Mutations in a 65-residue minibinder against an Amycolatopsis protein

The target is a DUF6292 domain-containing protein from Amycolatopsis.

Target sequence: MDIDDSTPQWRRLCHYVSEVAVAVGVGPEACCCSPDTRANAYIAVEHRIPRYAERDVALLWDEENGWAVAVETGCGEDLLVLHYLDGEITPAPDVVADFLDSVVLSTPAATPHPIG

Starting binder sequence: SMSEEEIIFEIERIMKRNYSKSRFRVLMFLLRQSPRRLLDKLRSFGPYEPSDWYRRLIRLVRALI

In silico complex, binder last:
Amino acid sequence: MDIDDSTPQWRRLCHYVSEVAVAVGVGPEACCCSPDTRANAYIAVEHRIPRYAERDVALLWDEENGWAVAVETGCGEDLLVLHYLDGEITPAPDVVADFLDSVVLSTPAATPHPIG
Amino acid sequence: SMSEEEIIFEIERIMKRNYSKSRFRVLMFLLRQSPRRLLDKLRSFGPYEPSDWYRRLIRLVRALI
């Protein structure tokens, strides 16, 4: 399966994720896109969430659920999703940054309706 | 020879020692997704002059593929 190496869709996803990374204050070394099995992305942000002050925080994206804020378990286990960004799957980068800020400040987004 | 668990542990150790925190976090996420993804990422920003630790890291990741 070689379609993910140079397809326009792959390049567009990576560019969008890089714009979100800039909006949340990190560089390209802190993010990645994974188009092969199911399109998804990861951004290692430097924010801390007061309830989980000892845990690293990440932004996750996938084509089914859109963006989410998660904390890392710290023991090599999976990420724990705390909140999904309601609305568009690929909103403007500043919308994602505002969402992250609201979760960090313990202020939920205007319409926080996580489904699962 | 090393078990898969021992290989993964050594990969984690080398990456944690030699990359920034941000890069380490991305690389661990990629490893959990697929060793192929990790390999591709490592090669995208590997050192201009390969060191012993980098060559060993690449060898270990390739052993998982």

All structures and outcomes described here are computed predictions, and none has been measured in an experiment.

Trial 1 applies R25W+F29G+S22F+Q33N to the second helix of the starting binder, which serves as the current lead. Binder R25 forms salt bridges with target D56 and E72, lies against A44 and hydrogen-bonds to the backbone of V45 and V57. F29 rests on target C32, Y42 and L79, S22 touches target A30, and Q33 hydrogen-bonds to target S34. The mutations are predicted to destabilize the complex strongly, leaving no reliable binding pose. Losing both a charged anchor and an aromatic contact is a likely cause.

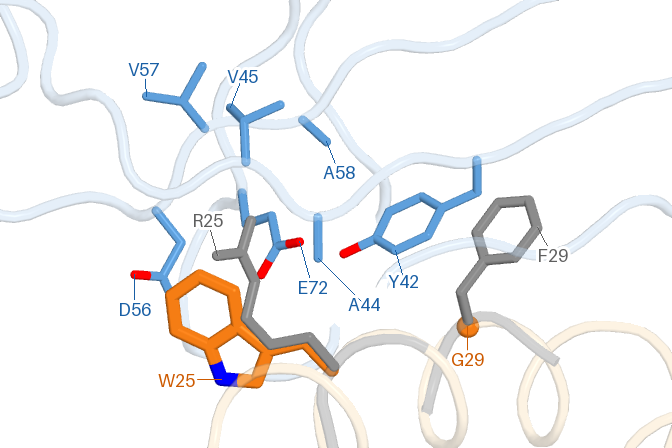
R25W+F29G overlaid on the lead's pose near target Y42, D56 and E72, with old side chains gray, new ones orange and target residues blue. Each close-up shows one of several predicted models, with close polar atoms joined by dashes; the description keeps to bonds found in a majority of the models.

Trial 2 makes F29K+L30P+R32K in the same helix. Binder F29 and L30 both contact target C32, while R32 only grazes target G76 and E77. Strong destabilization is predicted, and the binder cannot be placed with confidence. Proline probably distorts the helix, and lysine at position 29 would bring charge onto a largely nonpolar patch.

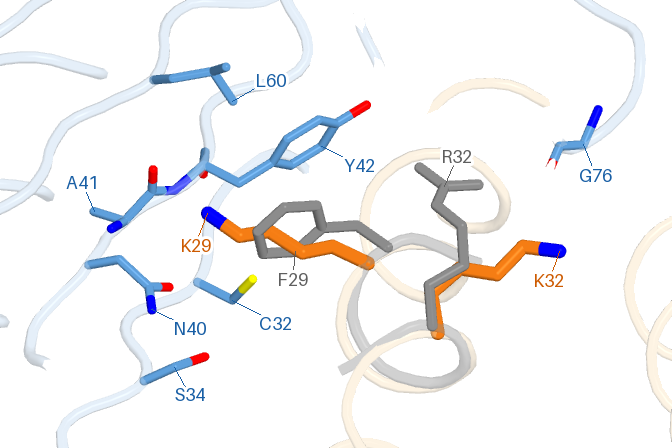
F29K+R32K overlaid on the lead's pose near target C32, Y42 and G76.

Trial 3 tests R25Y+V26H+K41M. Binder R25 pairs with the target's acidic D56 and E72, V26 sits against target A30, C31, C32 and Y42, and K41, in the third helix, has no persistent contact. This set is predicted to destabilize the complex greatly. No dependable pose emerges, plausibly because tyrosine cannot form the salt bridges and histidine is too large or polar for the valine site.

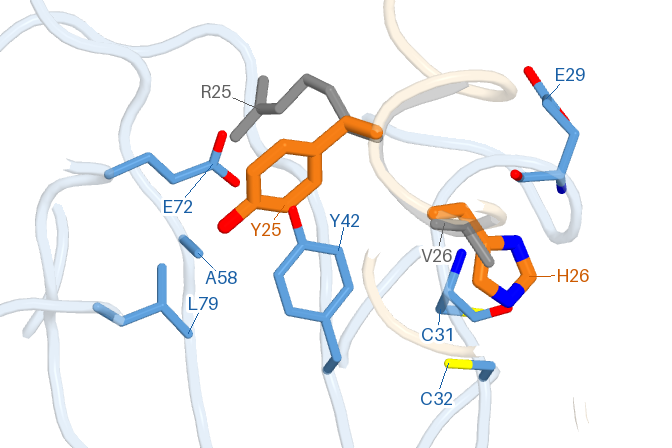
R25Y+V26H superimposed on the lead's pose beside target C31, C32, Y42 and E72.

In trial 4, R25V+R32K+R37S replaces three binder arginines: R25 at target D56 and E72, the peripheral R32, and R37, which reaches from the third helix to form a salt bridge with target D36. The complex is predicted to be much less stable, with no well-defined pose. Since R32K keeps its charge, the lost salt bridges at positions 25 and 37 are the likelier explanation.

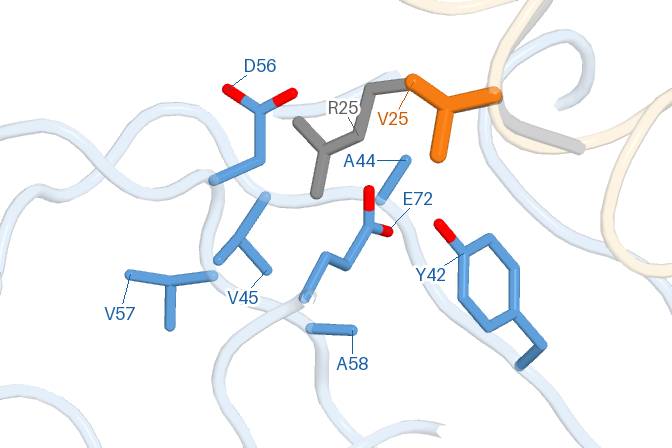
R25V overlaid on the lead's pose near target V45, D56, V57 and E72.

Trial 5 introduces V26A+F29V+R37Y. Binder V26 and F29 share the target surface around C32 and Y42, and R37 pairs with target D36. Together the mutations are predicted to destabilize the complex severely, and the binder's placement becomes uncertain. Valine may be too short to cover the area under the phenylalanine ring, although the individual effects cannot be separated.

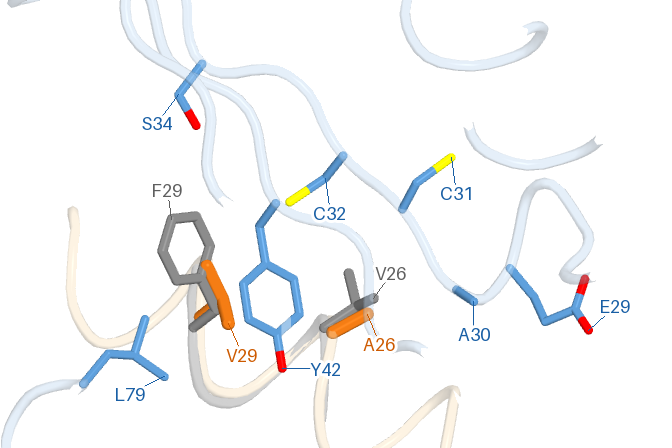
V26A+F29V superimposed on the lead's pose near target A30, C32, Y42 and L79.

Trial 6 combines R25L+L30I+R37Y, changing the binder arginines that meet target D56, E72 and D36 and the leucine that touches target C32. The prediction is a large loss of stability, without a trustworthy pose. L30I is chemically modest, so the removal of charge pairing seems the more probable cause.

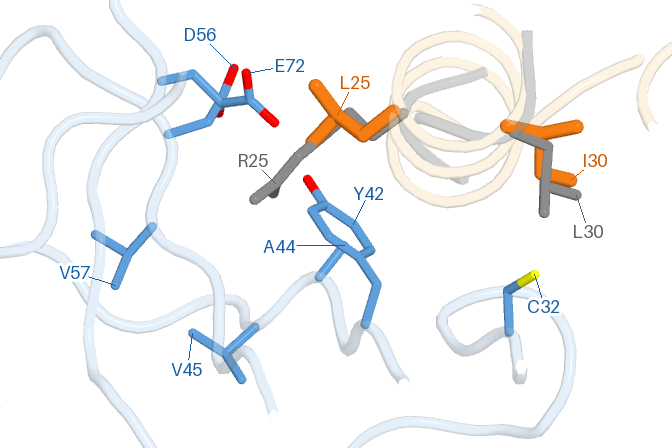
R25L+L30I with target C32, Y42, D56 and E72.

Trial 7 makes F9R+M15A+D40R. Binder F9 and M15 lie in the first helix and D40 in the third, and none contacts the target consistently. Predicted stability is essentially unchanged, and the starting design remains the current lead. The new side chains also form no lasting contacts, which probably explains the neutral result.

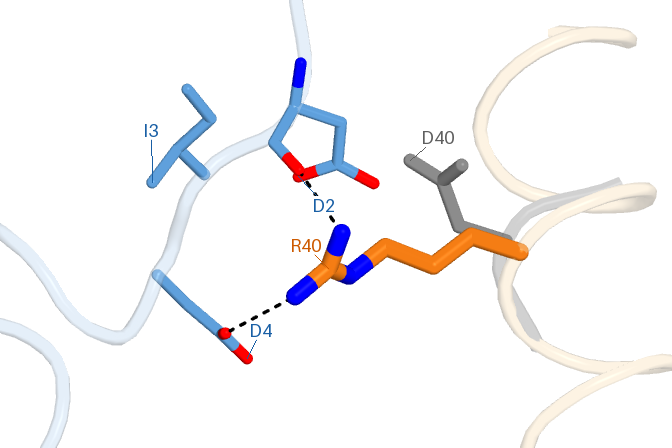
D40R with target D2, I3 and D4.

Trial 8 tests F29W+R37W+D40K. Binder F29 lies on target C32, Y42 and L79, R37 pairs with target D36, and D40 has no regular partner. The mutations are predicted to stabilize the complex, and all three are carried forward in the current lead. W29 gives up target L79 but keeps C32 and Y42 and extends over C33, S34, N40 and A41. W37 trades the salt bridge for packing against target I3 and P35, and binder R23 gains a hydrogen bond to the backbone of target E29. Because K40 makes no steady contact, the broad tryptophan rings are the likely source of the gain, though neither is tested alone.

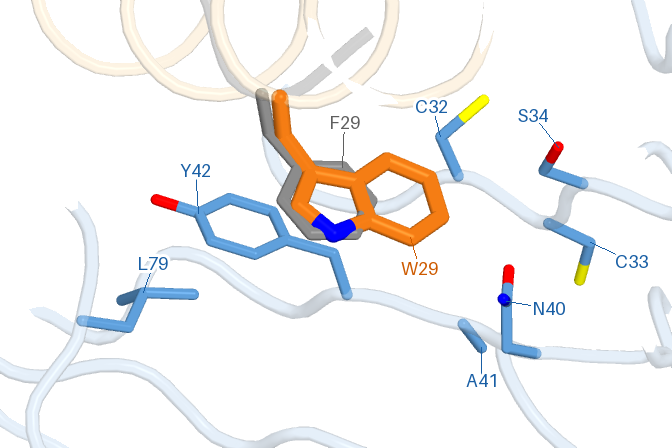
F29W with target C32, C33, S34, N40, A41 and Y42.

Trial 9 applies K21L+V26L+S44G to this lead. Binder K21 forms a salt bridge with target D56 while lying near the like-charged target R48, V26 contacts target A30 through C32 and Y42, and S44 has no stable contact. A large destabilization is predicted, with no reliable pose. The lost salt bridge, crowding by leucine at position 26 and a third helix loosened by glycine could each contribute.

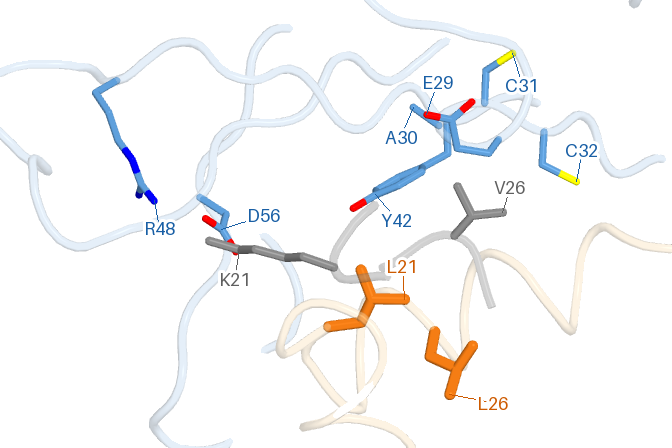
K21L+V26L overlaid on the lead's pose near target A30, Y42, R48 and D56.

Trial 10 makes V26I+W37R+K41Q+S44M. In the current lead, V26 sits by target A30 and Y42, W37 covers target I3 and P35, K41 touches target C32, and S44 lacks a partner. This combination is predicted to destabilize the complex. I26 keeps the valine's contacts, R37 hydrogen-bonds to target S34 and the C33 backbone, and Q41 and M44 merely brush target C32 and D5, respectively. Binder W29 loses target S34. Reduced packing may outweigh the new interactions, which also link binder R25 to target Y42 and binder R32 to target E77 and L79.

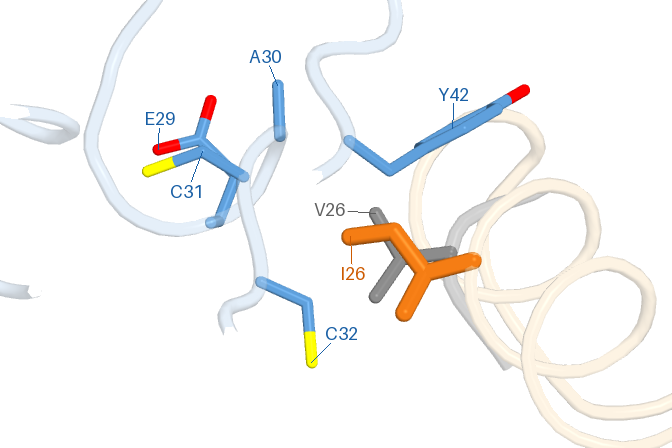
V26I with target A30, C31, C32 and Y42.

Trial 11 introduces S22L+W29Y+Q33K+W37K. Binder S22 touches target A30, W29 spans the target strands carrying C32 and Y42, Q33 contacts target S34 and hydrogen-bonds to N40, and W37 rests on target I3 and P35. The complex is predicted to be strongly destabilized. L22 reaches target V26, A30, A44 and E46, but Y29 covers only target C32, Y42 and L79. K33 scarcely meets target D36 and N40, and K37 forms a salt bridge with D36. Binder K41 gains a hydrogen bond to the target C31 backbone, while binder K21 loses its bridge to target D56. Giving up both tryptophans plausibly costs more than the new contacts return.

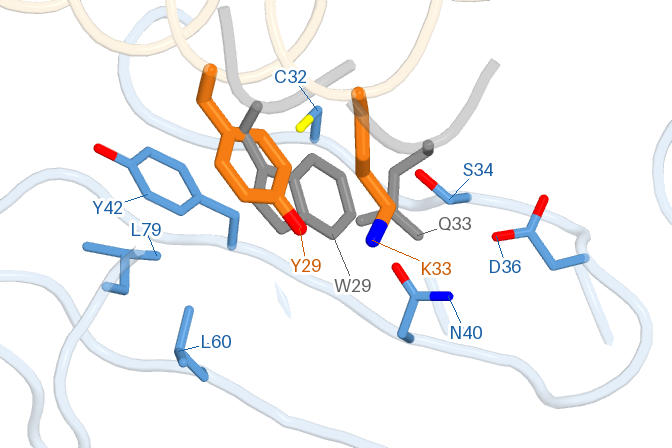
W29Y+Q33K with target C32, D36, N40, Y42 and L79.

Trial 12 tests R23D+R25Y+W29E+L30F along the second helix. Binder R23 contacts target E29, R25 engages target D56 and E72, and W29 and L30 meet at target C32. These changes are predicted to destabilize the complex greatly, and no clear pose remains. Removing positive charges and adding carboxylates probably suits this acidic surface poorly, as does losing the tryptophan ring.

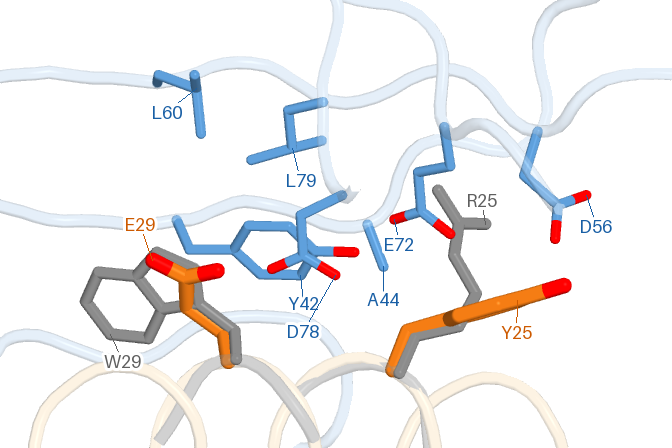
R25Y+W29E superimposed on the lead's pose near target Y42, D56, E72 and L79.

Trial 13 combines R25I+Q33Y+S34Y+K41V. Besides R25 at the target's acidic pair, it alters binder Q33, bonded to target N40, binder S34, a loop residue grazing target D36, and binder K41, which touches target C32. Predicted stability falls sharply, and the pose is unresolved. Isoleucine can supply none of the arginine's polar interactions, which may be enough to account for this.

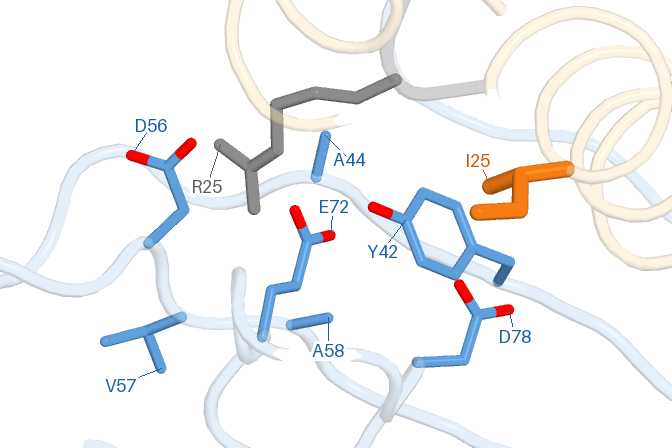
R25I overlaid on the lead's pose near target A44, D56, V57 and E72.

Trial 14 places W37R+K40R+S44E in the third helix, where binder W37 lies against target I3 and P35 and the other two residues have no persistent contacts. The mutations are predicted to destabilize the complex. R37 keeps target P35 and forms salt bridges with D5 and D36, R40 also pairs with target D5, and E44 finds no partner. Binder R25 gains a hydrogen bond to target Y42 and R32 meets target E77, but R23 loses its bond to the target E29 backbone. As in trial 10, polar contacts from arginine appear not to replace tryptophan packing, perhaps because they compete with water.

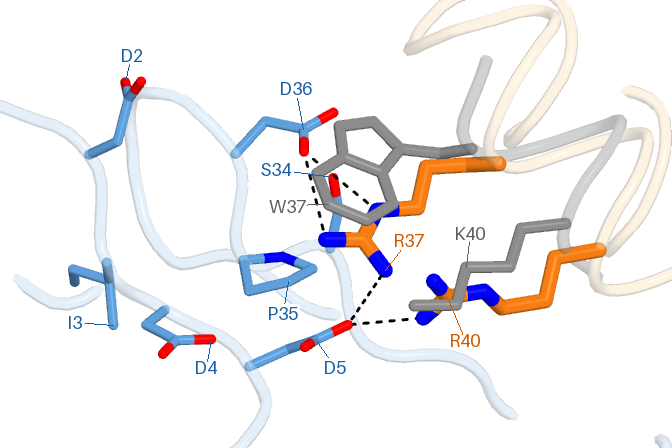
W37R+K40R with target I3, D5, P35 and D36.

Trial 15 makes R25Q+W29H+S44V. Binder R25 bridges target D56 and E72, both it and W29 lie against target Y42, and S44 has no regular contact. Severe destabilization is predicted, with no dependable placement of the binder. Glutamine can donate hydrogen bonds but lacks charge, and histidine is much smaller than tryptophan, so partial chemical resemblance seems insufficient here.

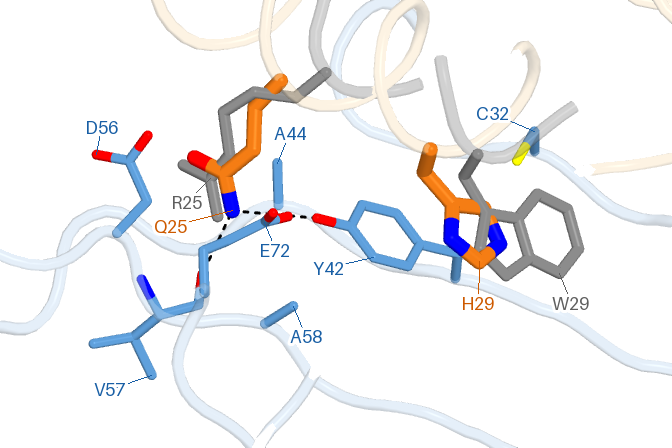
R25Q+W29H with target C32, Y42, D56 and E72.

Trial 16 introduces R23E+R25Y+V26I+L30F. Binder R23 touches target E29, R25 holds target D56 and E72, and V26 and L30 both contact target C32. The set is predicted to destabilize the complex strongly and yields no reliable pose. V26I is compatible with a defined pose in trial 10, which points instead to the loss of R25, repulsion between binder E23 and target E29, or the bulk of F30.

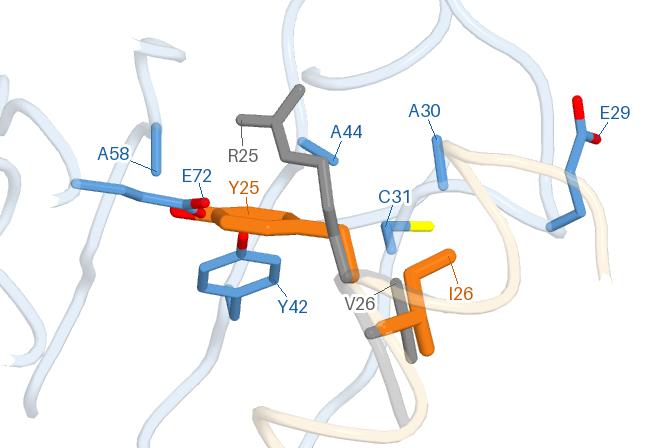
R25Y+V26I overlaid on the lead's pose near target A30, Y42, A44 and E72.

Trial 17 tests L30K+R32L+K40Q. Binder L30 rests on target C32, whereas R32 and K40 have no lasting contacts in the current lead. The complex is predicted to become far less stable, and its geometry is uncertain. A charge at the nonpolar position 30 contact may be responsible, or the loss of R32's charge near the acidic target, but the contacts alone do not explain so large an effect.

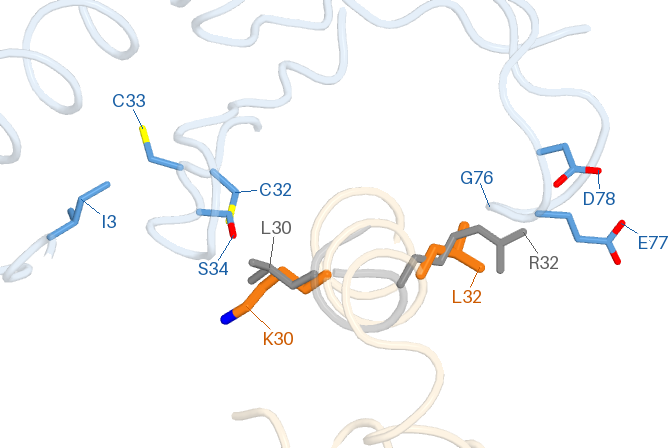
L30K+R32L with target C32, S34, E77 and D78.

Trial 18 applies S22A+V26A+L27W+Q33K to the second helix. Binder S22 touches target A30, V26 contacts target A30, C31, C32 and Y42, L27 has no steady partner, and Q33 meets target S34 and N40. The mutations are predicted to stabilize the complex, and all four enter the current lead. A22 keeps target A30, A26 retains only target Y42, W27 grazes target C32, and K33 lies against target N40. Binder L30 shifts from target C32 to S34, R32 gains target E77, and W37 gains target W10. Small side chains may let the helix settle into a better position. However, V26A and Q33K also occur in the unfavorable trials 5 and 11, respectively, and no single mutation can be credited.

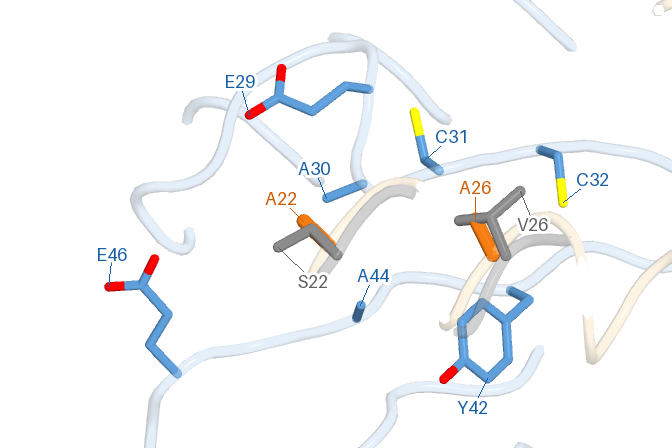
S22A+V26A with target A30, C31, C32 and Y42.

The best design overall is that of trial 18, which carries S22A+V26A+L27W+F29W+Q33K+R37W+D40K. Relative to the starting binder, these mutations are predicted to stabilize the complex greatly, and the interface is modelled with confidence.

Final binder sequence: SMSEEEIIFEIERIMKRNYSKARFRAWMWLLRKSPRWLLKKLRSFGPYEPSDWYRRLIRLVRALI

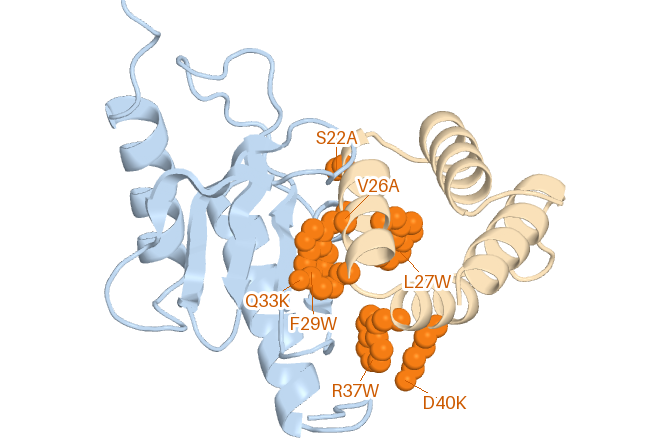
The whole final complex, with the target pale blue, the binder pale orange and side chains that differ from the start shown as orange spheres.

The predictions favor an interface carried by binder positions 25 and 29 in the second helix and 37 in the third. Arginine at 25 matches target D56 and E72 while bonding to the backbone of V45 and V57. Every variant lacking it loses a reliable pose, although each also carries other mutations. Tryptophan is favored at 29, across the target strands bearing C32 and Y42, and at 37, against target D5, W10 and P35.

Around these residues, the predictions favor small side chains at binder positions 22 and 26, leucine at 30, and basic residues at 21, 23 and 32, near target D56, E29 and E77, respectively. Binder E12, F24 and M28 contact target C75 in the final model but remain untested. The changes to avoid, all judged from combined mutations, are replacing R25, putting a smaller or charged residue at 29, adding bulk at 22 or 26, placing an acid at 23, introducing proline or charge at 30, and exchanging W37 for a basic residue, even one that forms salt bridges.